# Designing a minibinder against a Halothiobacillus YqcC-like domain

The starting design is a 66-residue helical minibinder whose third and fourth helices lie against a YqcC-like domain-containing protein from Halothiobacillus. The target sequence may be just one domain of that protein. All structures and binding effects here are inferred by computation, not measured.

Target sequence: MSLKAPAPSDLFTLLDEIAYTLREIGLNTERPSDAALASTAPFCFDTLEFHAWLEWVFLPRMQQTIEHERNLAAPCSIAPLAEYQFATYAEPTHHLLALLTELDTQINAYFDFPAENQI

Starting design: METYKEKQIRVILEELSPEEREKLQPYIDAFAASDSTYAGDSLFQPIIRVLGPKRAIEIYERVESQ

In silico complex, binder last:
């Protein structure tokens, strides 16, 4: 497992591909209000569309976590949520969903539960 | 004053059926015991993995309504 763990650059490339795909299929947005971004609900479901949360909250946060060598609190499982949310989208989201599925795999391999040997 | 962590635990335990609680109890226990960022700020992701996204959203709508 550790011999096959991705490098940070692999993760950054994947995050960039997700951002590019959002723009390519027309799901990029203007920046949401500060109030909307401050939601405490998971993925800001009370204030943001899922694709806006992905663009403005999830992707920047994941990039910062990797850049600053922070730990993840729990395994990443964004793909099941994305599949559920995209089911009602008119846009062609299959490639985006495939990228998010790959992201779950790569992120979890990279972080390998970073608190594994702690009490 | 109830923290967001304490609110999540309280509301989630109220919302779970006995069967759901059995499946999630290890995650809830780990969440309750942790003081670090790596232990999770939320049970949302574990609930998605164990119960699926629809149930997880229903539960968290309840959490946020409190």
């Amino acid at each position: 497992m550790s011999l096959k763990a991705p490098a940070p650059s692999d993760l950054f490339t994947l995050l960039d591909e997700i951002a590019y795909t959002l723009r390519e299929i027309g799901l990029n947005t203007e920046r949401p209000s500060d109030a909307a971004l401050a939601s405490t609900a998971p993925f800001c479901f009370d204030t943001l569309e899922f694709h806006a949360w992905l663009e403005w909250v999830f992707l920047p946060r994941m990039q910062q976590t990797i850049e600053h060598e922070r730990n993840l609190a729990a395994p990443c499982s964004i793909a099941p949520l994305a599949e559920y949310q995209f089911a009602t989208y008119a846009e062609p989201t299959h490639h985006l969903l495939a990228l998010l599925t790959e992201l779950d795999t790569q992120i979890n391999a990279y972080f390998d539960f970073p608190a594994e040997n702690q009490i | 004053m109830e923290t967001y962590k304490e609110k999540q635990i309280r509301v989630i335990l109220e919302e779970l059926s006995p069967e759901e609680r059995e499946k999630l109890q290890p995650y809830i226990d780990a969440f309750a015991a942790s003081d670090s960022t790596y232990a999770g700020d939320s049970l949302f992701q574990p609930i998605i993995r164990v119960l699926g996204p629809k149930r997880a959203i229903e539960i968290y709508e309840r959490v946020e309504s409190q």

On binder helix 3, F44 rests against target P42, F43 and L81, while Q45 and R49 hydrogen-bond to the target backbone at S77 and P75, respectively. Binder helix 4 runs from target L81 and Y84 to the target loop carrying A41, P42 and F45. Below, residues belong to the binder unless marked as the target's.

## Trial 1: F44->G

F44->G is predicted to impair binding. The phenyl ring lies against target P42, F43 and L81, and with glycine the binder cannot be placed reliably. Glycine probably costs both nonpolar packing and helix stability. The starting design remains the running best.

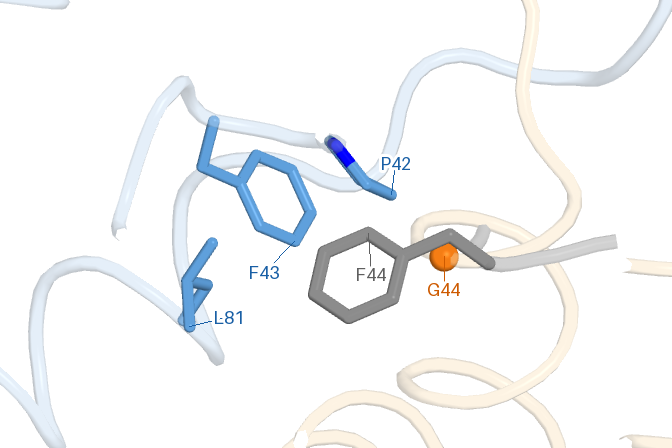
F44->G, with the old side chain in gray, the new residue in orange and target P42, F43 and L81 in blue. Only one of the repeated predictions is pictured each time, with dashes for its possible hydrogen bonds; the text goes by what most predictions agree on, which may be fewer bonds.

## Trial 2: Y60->L

Predicted affinity rises with Y60->L, which is carried forward. On helix 4, tyrosine touches target P42, whereas leucine also reaches target F43 and F45. The binder shifts, bringing Y4 to target A41 and P42 and Y38 to target R61, while F44 and P53 leave target L81 and I57 leaves target F43. The smaller aliphatic side chain seems to nest better in this hydrophobic loop.

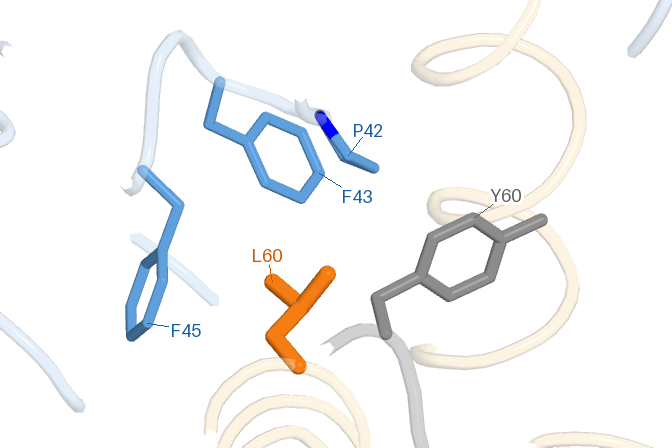
Y60->L beside target P42, F43 and F45.

## Trial 3: Y38->E/S42->E/I57->V/E64->L

Y38->E/S42->E/I57->V/E64->L is predicted to be beneficial and becomes the running best. On helix 3, E38 adds a salt bridge to target R61, and E42 meets target A73 more fully than serine does. On helix 4, V57 keeps target F45 and Y84 but loses target L81, and L64 removes a negative charge near target D46. Better charge matching is a plausible cause, though no replacement is tested alone.

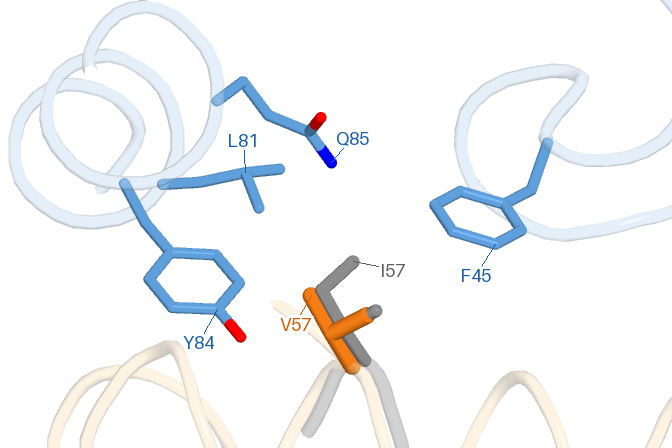
I57->V with target F45, L81, Y84 and Q85.

## Trial 4: Y4->S/G40->R/I48->W/L64->R

With Y4->S/G40->R/I48->W/L64->R, predicted affinity falls, and the set is dropped. S4 and R40 only graze target T40. W48 keeps isoleucine's partners, target F43 and L81, and R64 keeps leucine's, target F45 and D46. These similar contacts do not explain the loss.

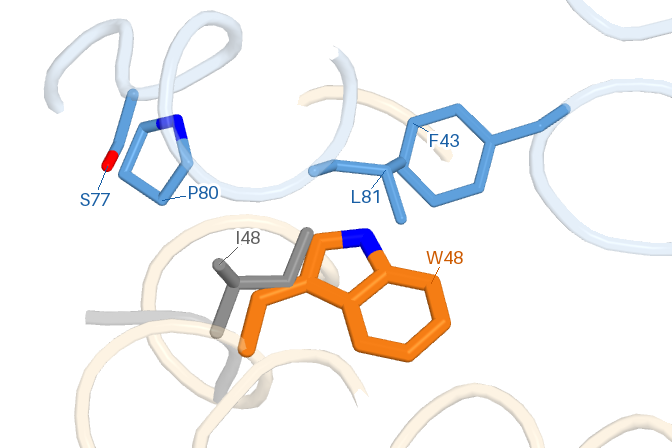
I48->W among target F43, S77, P80 and L81.

## Trial 5: Q45->M/R49->V

Q45->M/R49->V is predicted to improve binding, and both helix 3 replacements are kept. Methionine trades glutamine's backbone hydrogen bond for packing against target S77 and I78. Position 49 moves from target P75 and S77 to target I119, and the E38 salt bridge disappears. New nonpolar packing may outweigh the lost polar contacts.

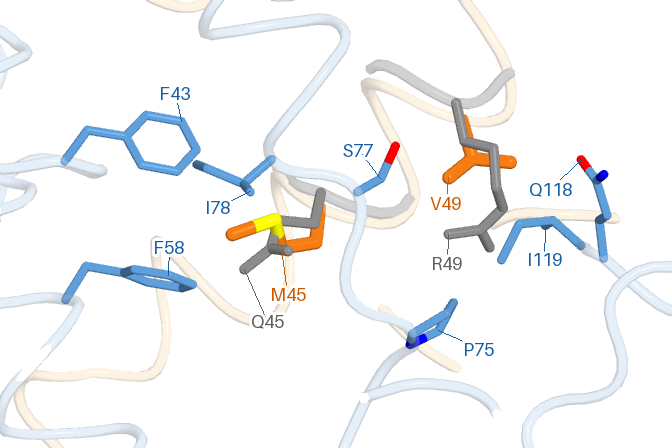
Q45->M/R49->V with target F43, P75, S77, I78 and I119.

## Trial 6: Y27->M/V57->Y

Y27->M/V57->Y is predicted to be strongly deleterious and is discarded. In the running best, Y27 on helix 2 touches target A74 and I119, and V57 sits against target F45 and Y84. The variant has no dependable binding geometry, so crowding of those rings by the new tyrosine is only a possibility.

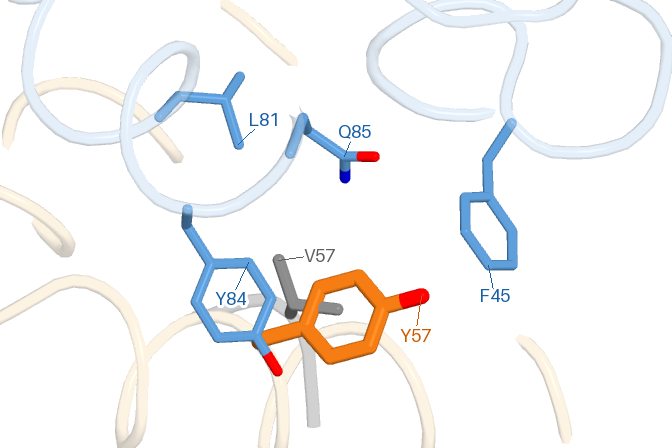
V57->Y beside target F45, L81, Y84 and Q85.

## Trial 7: D41->V/V50->F

Predicted affinity falls sharply with D41->V/V50->F, and neither is kept. On helix 3, D41 hydrogen-bonds to the backbone of target F43 and forms a salt bridge with target R61. Valine still touches target F43 but can make neither bond. Position 50 meets target I119 either way, so the lost polar bonds are the likelier cause.

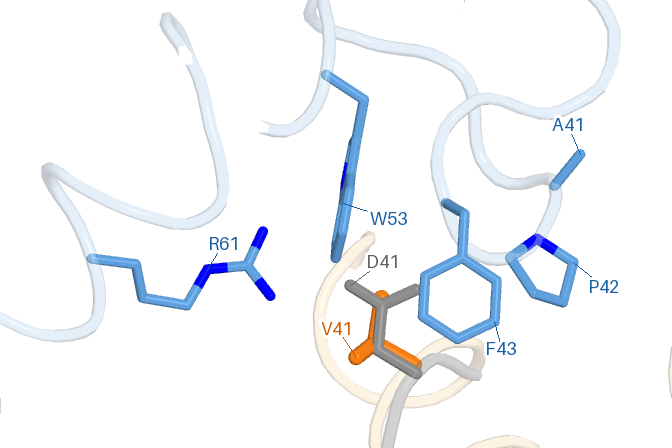
D41->V near target F43, W53 and R61.

## Trial 8: M45->I/L60->Y

M45->I/L60->Y is predicted to impair binding severely, so the running best stands. M45 contacts target S77 and I78, and L60 contacts target P42 and F45, but the variant cannot be positioned with confidence. Tyrosine undoes the favorable replacement of trial 2, and branched isoleucine may fit less well than flexible methionine.

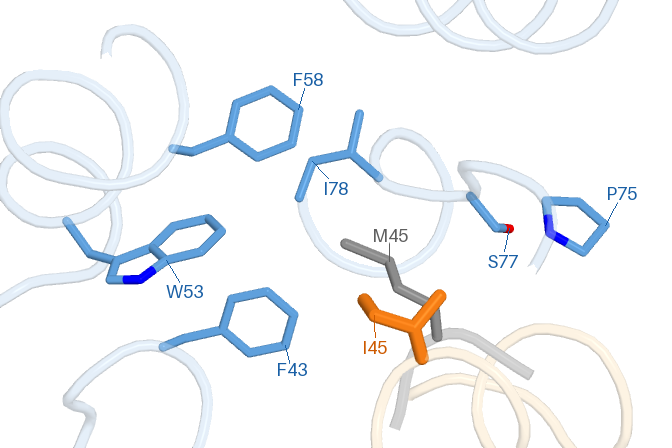
M45->I among target F43, F58, S77 and I78.

## Trial 9: G40->M/M45->Q/P46->A/L64->E

G40->M/M45->Q/P46->A/L64->E is predicted to be highly deleterious and is set aside. M40 gains contact with target P42, and Q45 recovers its hydrogen bond to target S77. However, A46 loses proline's contacts with target A74 and I119, and E64 puts a like charge back beside target D46. Lost packing and repulsion may both contribute.

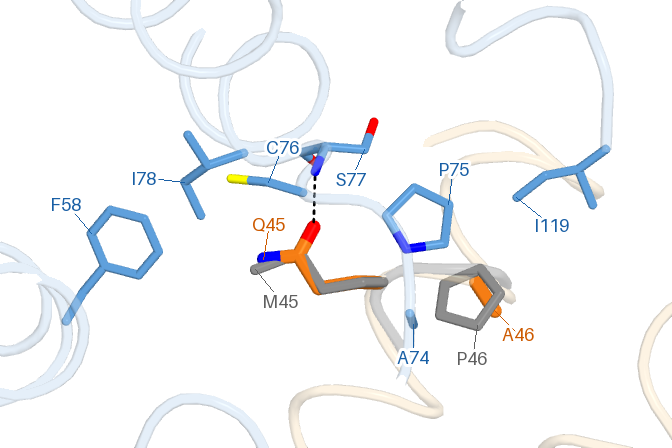
M45->Q/P46->A with target A74, S77, I78 and I119.

## Trial 10: Y27->W/L60->Y

With Y27->W/L60->Y, predicted affinity falls steeply, and the pair is dropped. W27 adds target P75 to its neighbors, and Y60 still touches target P42 and F45. Elsewhere, D41 and I48 both lose target F43, including the D41 hydrogen bond. The larger rings may ease helix 3 away from the target loop.

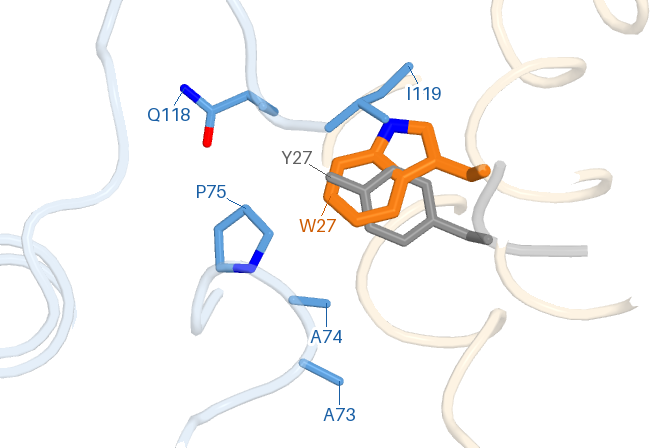
Y27->W beside target A74, P75 and I119.

## Trial 11: V49->R

V49->R is predicted to be beneficial and enters the running best. Arginine gives up valine's contact with target I119 and only brushes target P75, S77 and E116, while E38 regains its salt bridge to target R61. That bridge, or a positive charge near the target's glutamate, may help. The design now differs from that of trial 3 only by Q45->M, which isolates methionine as a predicted gain.

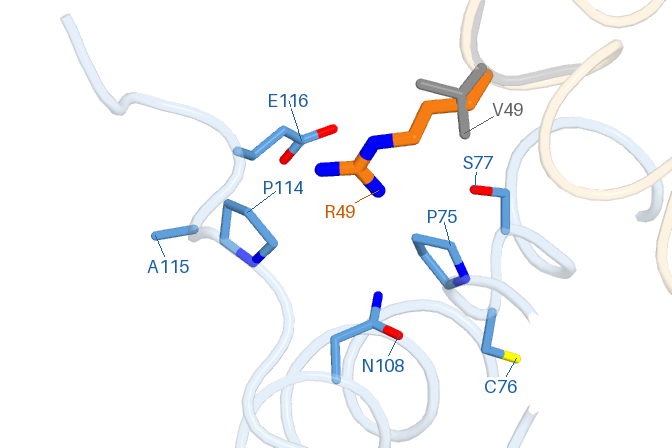
V49->R with target P75, S77, P114 and E116.

## Trial 12: G40->L/I48->Y

G40->L/I48->Y is predicted to impair binding greatly and is not kept. G40 lies just within reach of target P42, and I48 rests on target F43 and L81. The variant yields no trustworthy placement, perhaps because both replacements add bulk to helix 3.

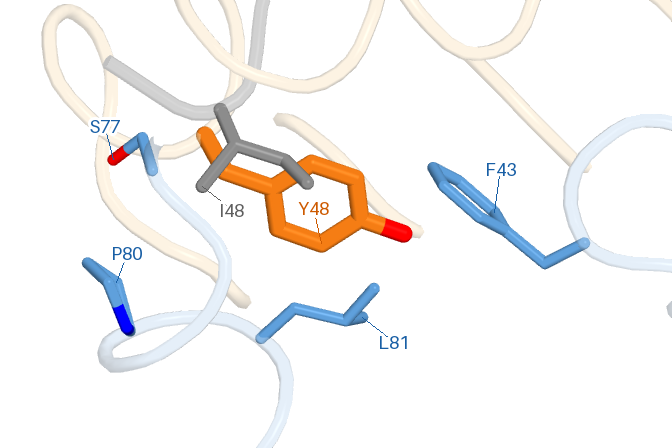
I48->Y among target F43, S77, P80 and L81.

## Trial 13: I48->F

Predicted affinity falls sharply with I48->F, so isoleucine stays. The ring still touches target F43 and L81, but M45 loses target S77 and I78, and K54 loses target Y84. An aromatic shape here appears to disturb packing elsewhere. Size alone may not explain this, since the set containing the larger tryptophan loses less in trial 4.

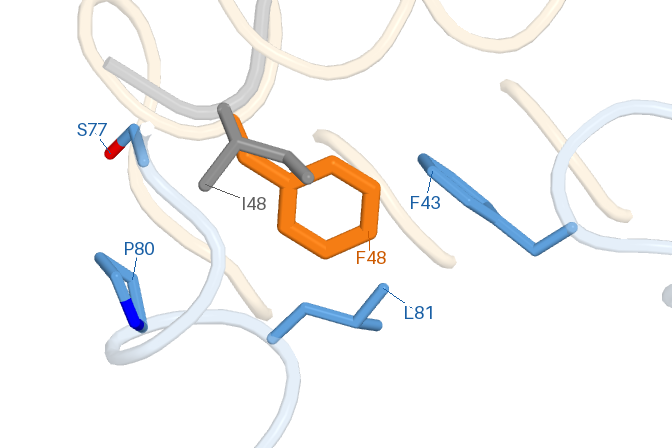
I48->F beside target F43, S77, P80 and L81.

## Trial 14: E22->A/M45->Q

E22->A/M45->Q is predicted to be strongly deleterious and is discarded. Position 22, on helix 2, has no lasting target contact in either form. M45 reaches target F43, F58, S77 and I78, whereas glutamine retains only target F43 and a hydrogen bond to target S77. That bond seems a poor exchange for hydrophobic packing, although E22->A could also matter.

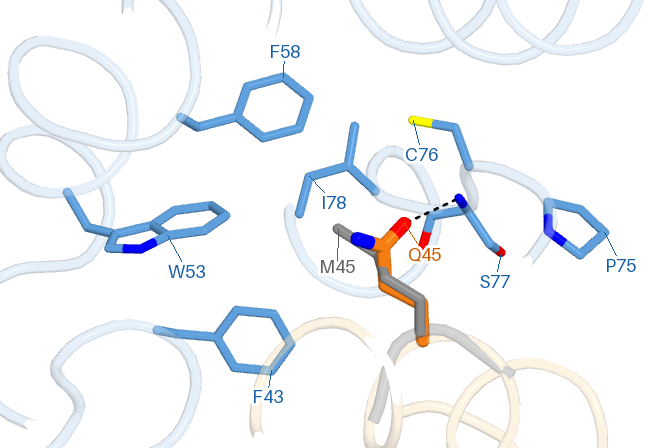
M45->Q with target F43, F58, S77 and I78.

## Trial 15: G40->F

G40->F is predicted to impair binding severely, and glycine is retained. Phenylalanine makes fuller contact with target P42, and L64 comes against target D46. These added contacts do not account for the loss, though a bulky side chain might hinder close approach to the loop.

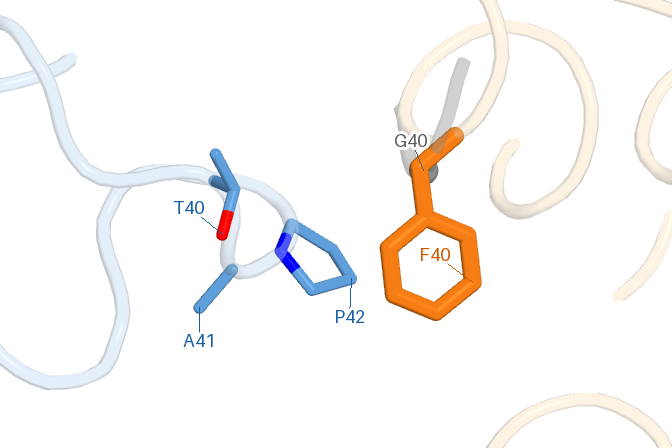
G40->F next to target T40, A41 and P42.

## Trial 16: Y27->I/M45->S

With Y27->I/M45->S, predicted affinity falls a long way, leaving the running best unchanged. I27 loses tyrosine's contact with target A74, and S45 merely grazes target F43 in the hydrophobic site that methionine occupies. E38 also moves from target R61 to target T40, and E42 leaves target A73. Both new side chains may be too short.

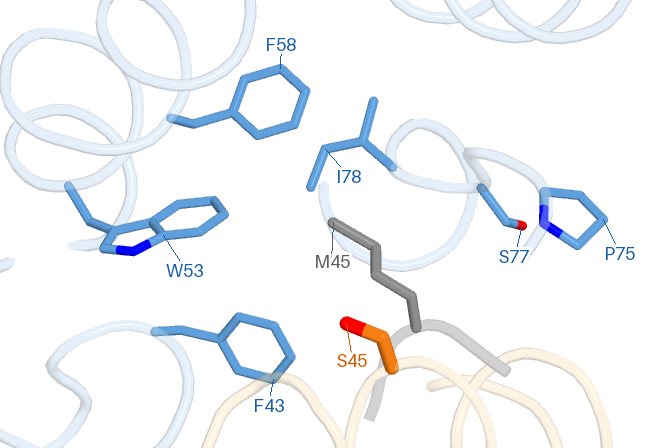
M45->S among target F43, F58, S77 and I78.

## Trial 17: Y4->L/P53->A

Y4->L/P53->A is predicted to improve binding and is carried forward. Position 4, on helix 1, has no stable target contact before or after, and A53 touches target P80 and Y84 as proline does. Elsewhere, I48 gains target P80, and R49 hydrogen-bonds to the backbone of target P114. A small adjustment of the helices may be responsible, arising from either replacement.

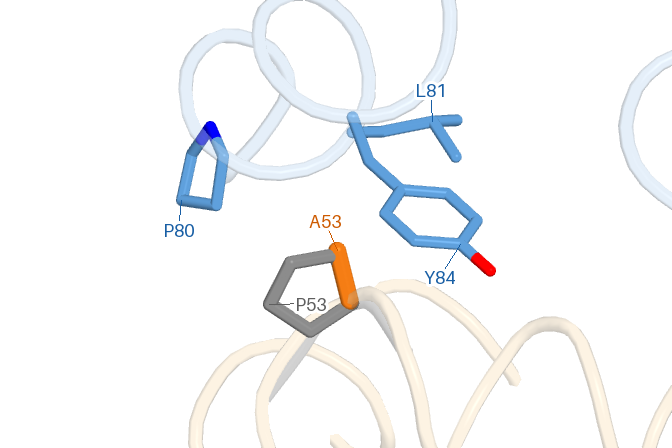
P53->A beside target P80, L81 and Y84.

## Trial 18: D41->L/L64->Y

D41->L/L64->Y is predicted to be highly deleterious and is dropped. Leucine touches target F43 and W53 but forfeits aspartate's hydrogen bond and its salt bridge to target R61. Position 64 exchanges target F45 for target P42. As in trial 7, nonpolar contact seems unable to substitute for the polar bonds of D41.

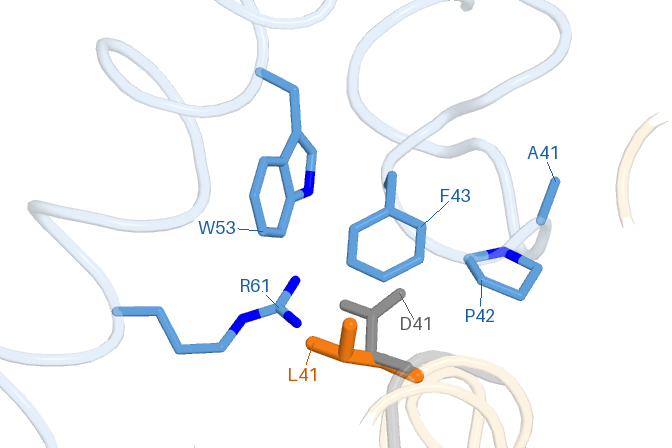
D41->L near target F43, W53 and R61.

## Trial 19: M45->Q/E61->K

Predicted affinity falls steeply with M45->Q/E61->K, and neither is kept. Glutamine again bonds to the backbone of target S77, but lacks methionine's packing on target F43. T37, I48 and R49 also lose contacts. Position 61, on helix 4, touches target F45 with either charge. Losing methionine is the likelier cause, though the charge reversal is not tested separately.

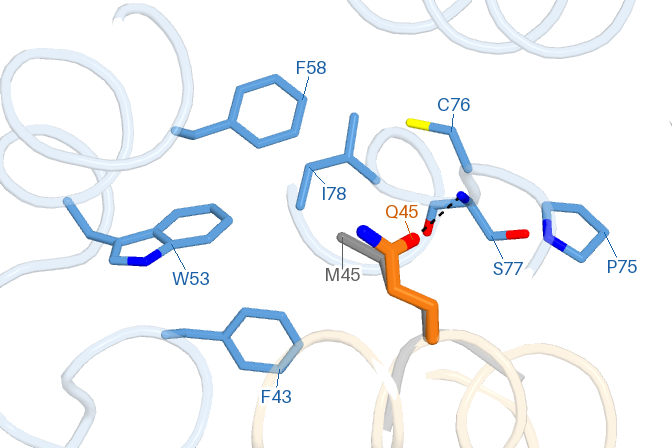
M45->Q beside target F43, F58, S77 and I78.

## The final design

The best design, from trial 17, carries Y4->L/Y38->E/S42->E/Q45->M/P53->A/I57->V/Y60->L/E64->L. Its predicted binding is far better than that of the starting design, and its interface is modelled with confidence.

Final sequence: METLKEKQIRVILEELSPEEREKLQPYIDAFAASDSTEAGDELFMPIIRVLGAKRAVEILERVLSQ

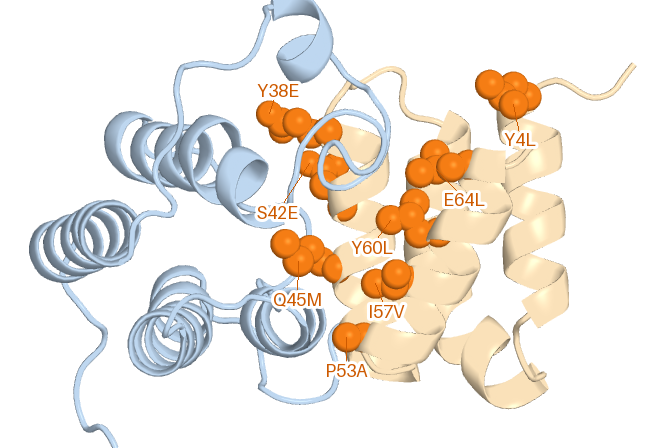
The final complex, with the target in pale blue, the binder in pale orange and side chains that differ from the start as orange spheres.

## What this target wants from a binder

The predictions favor closely fitting hydrophobic side chains across the target's P42, F43 and F45 loop and its stretch from S77 to Y84. The clearest evidence supports phenylalanine at binder position 44, methionine at 45, isoleucine at 48 and leucine at 60. A53, V57 and L64 extend this surface, and Y27 and P46 cover target A74, though these positions are tested only in combinations.

Around that core, the predictions favor complementary charges: D41 and E38 facing target R61, with D41 also bonding to the backbone of target F43, and R49 reaching the target's tail from P114 to E116.

They disfavor bulk at binder position 40, aromatic rings at 48 and 60, and glycine at 44. Combined replacements also argue against a nonpolar residue at 41, a polar or branched one at 45, and a negative charge at 64 beside target D46.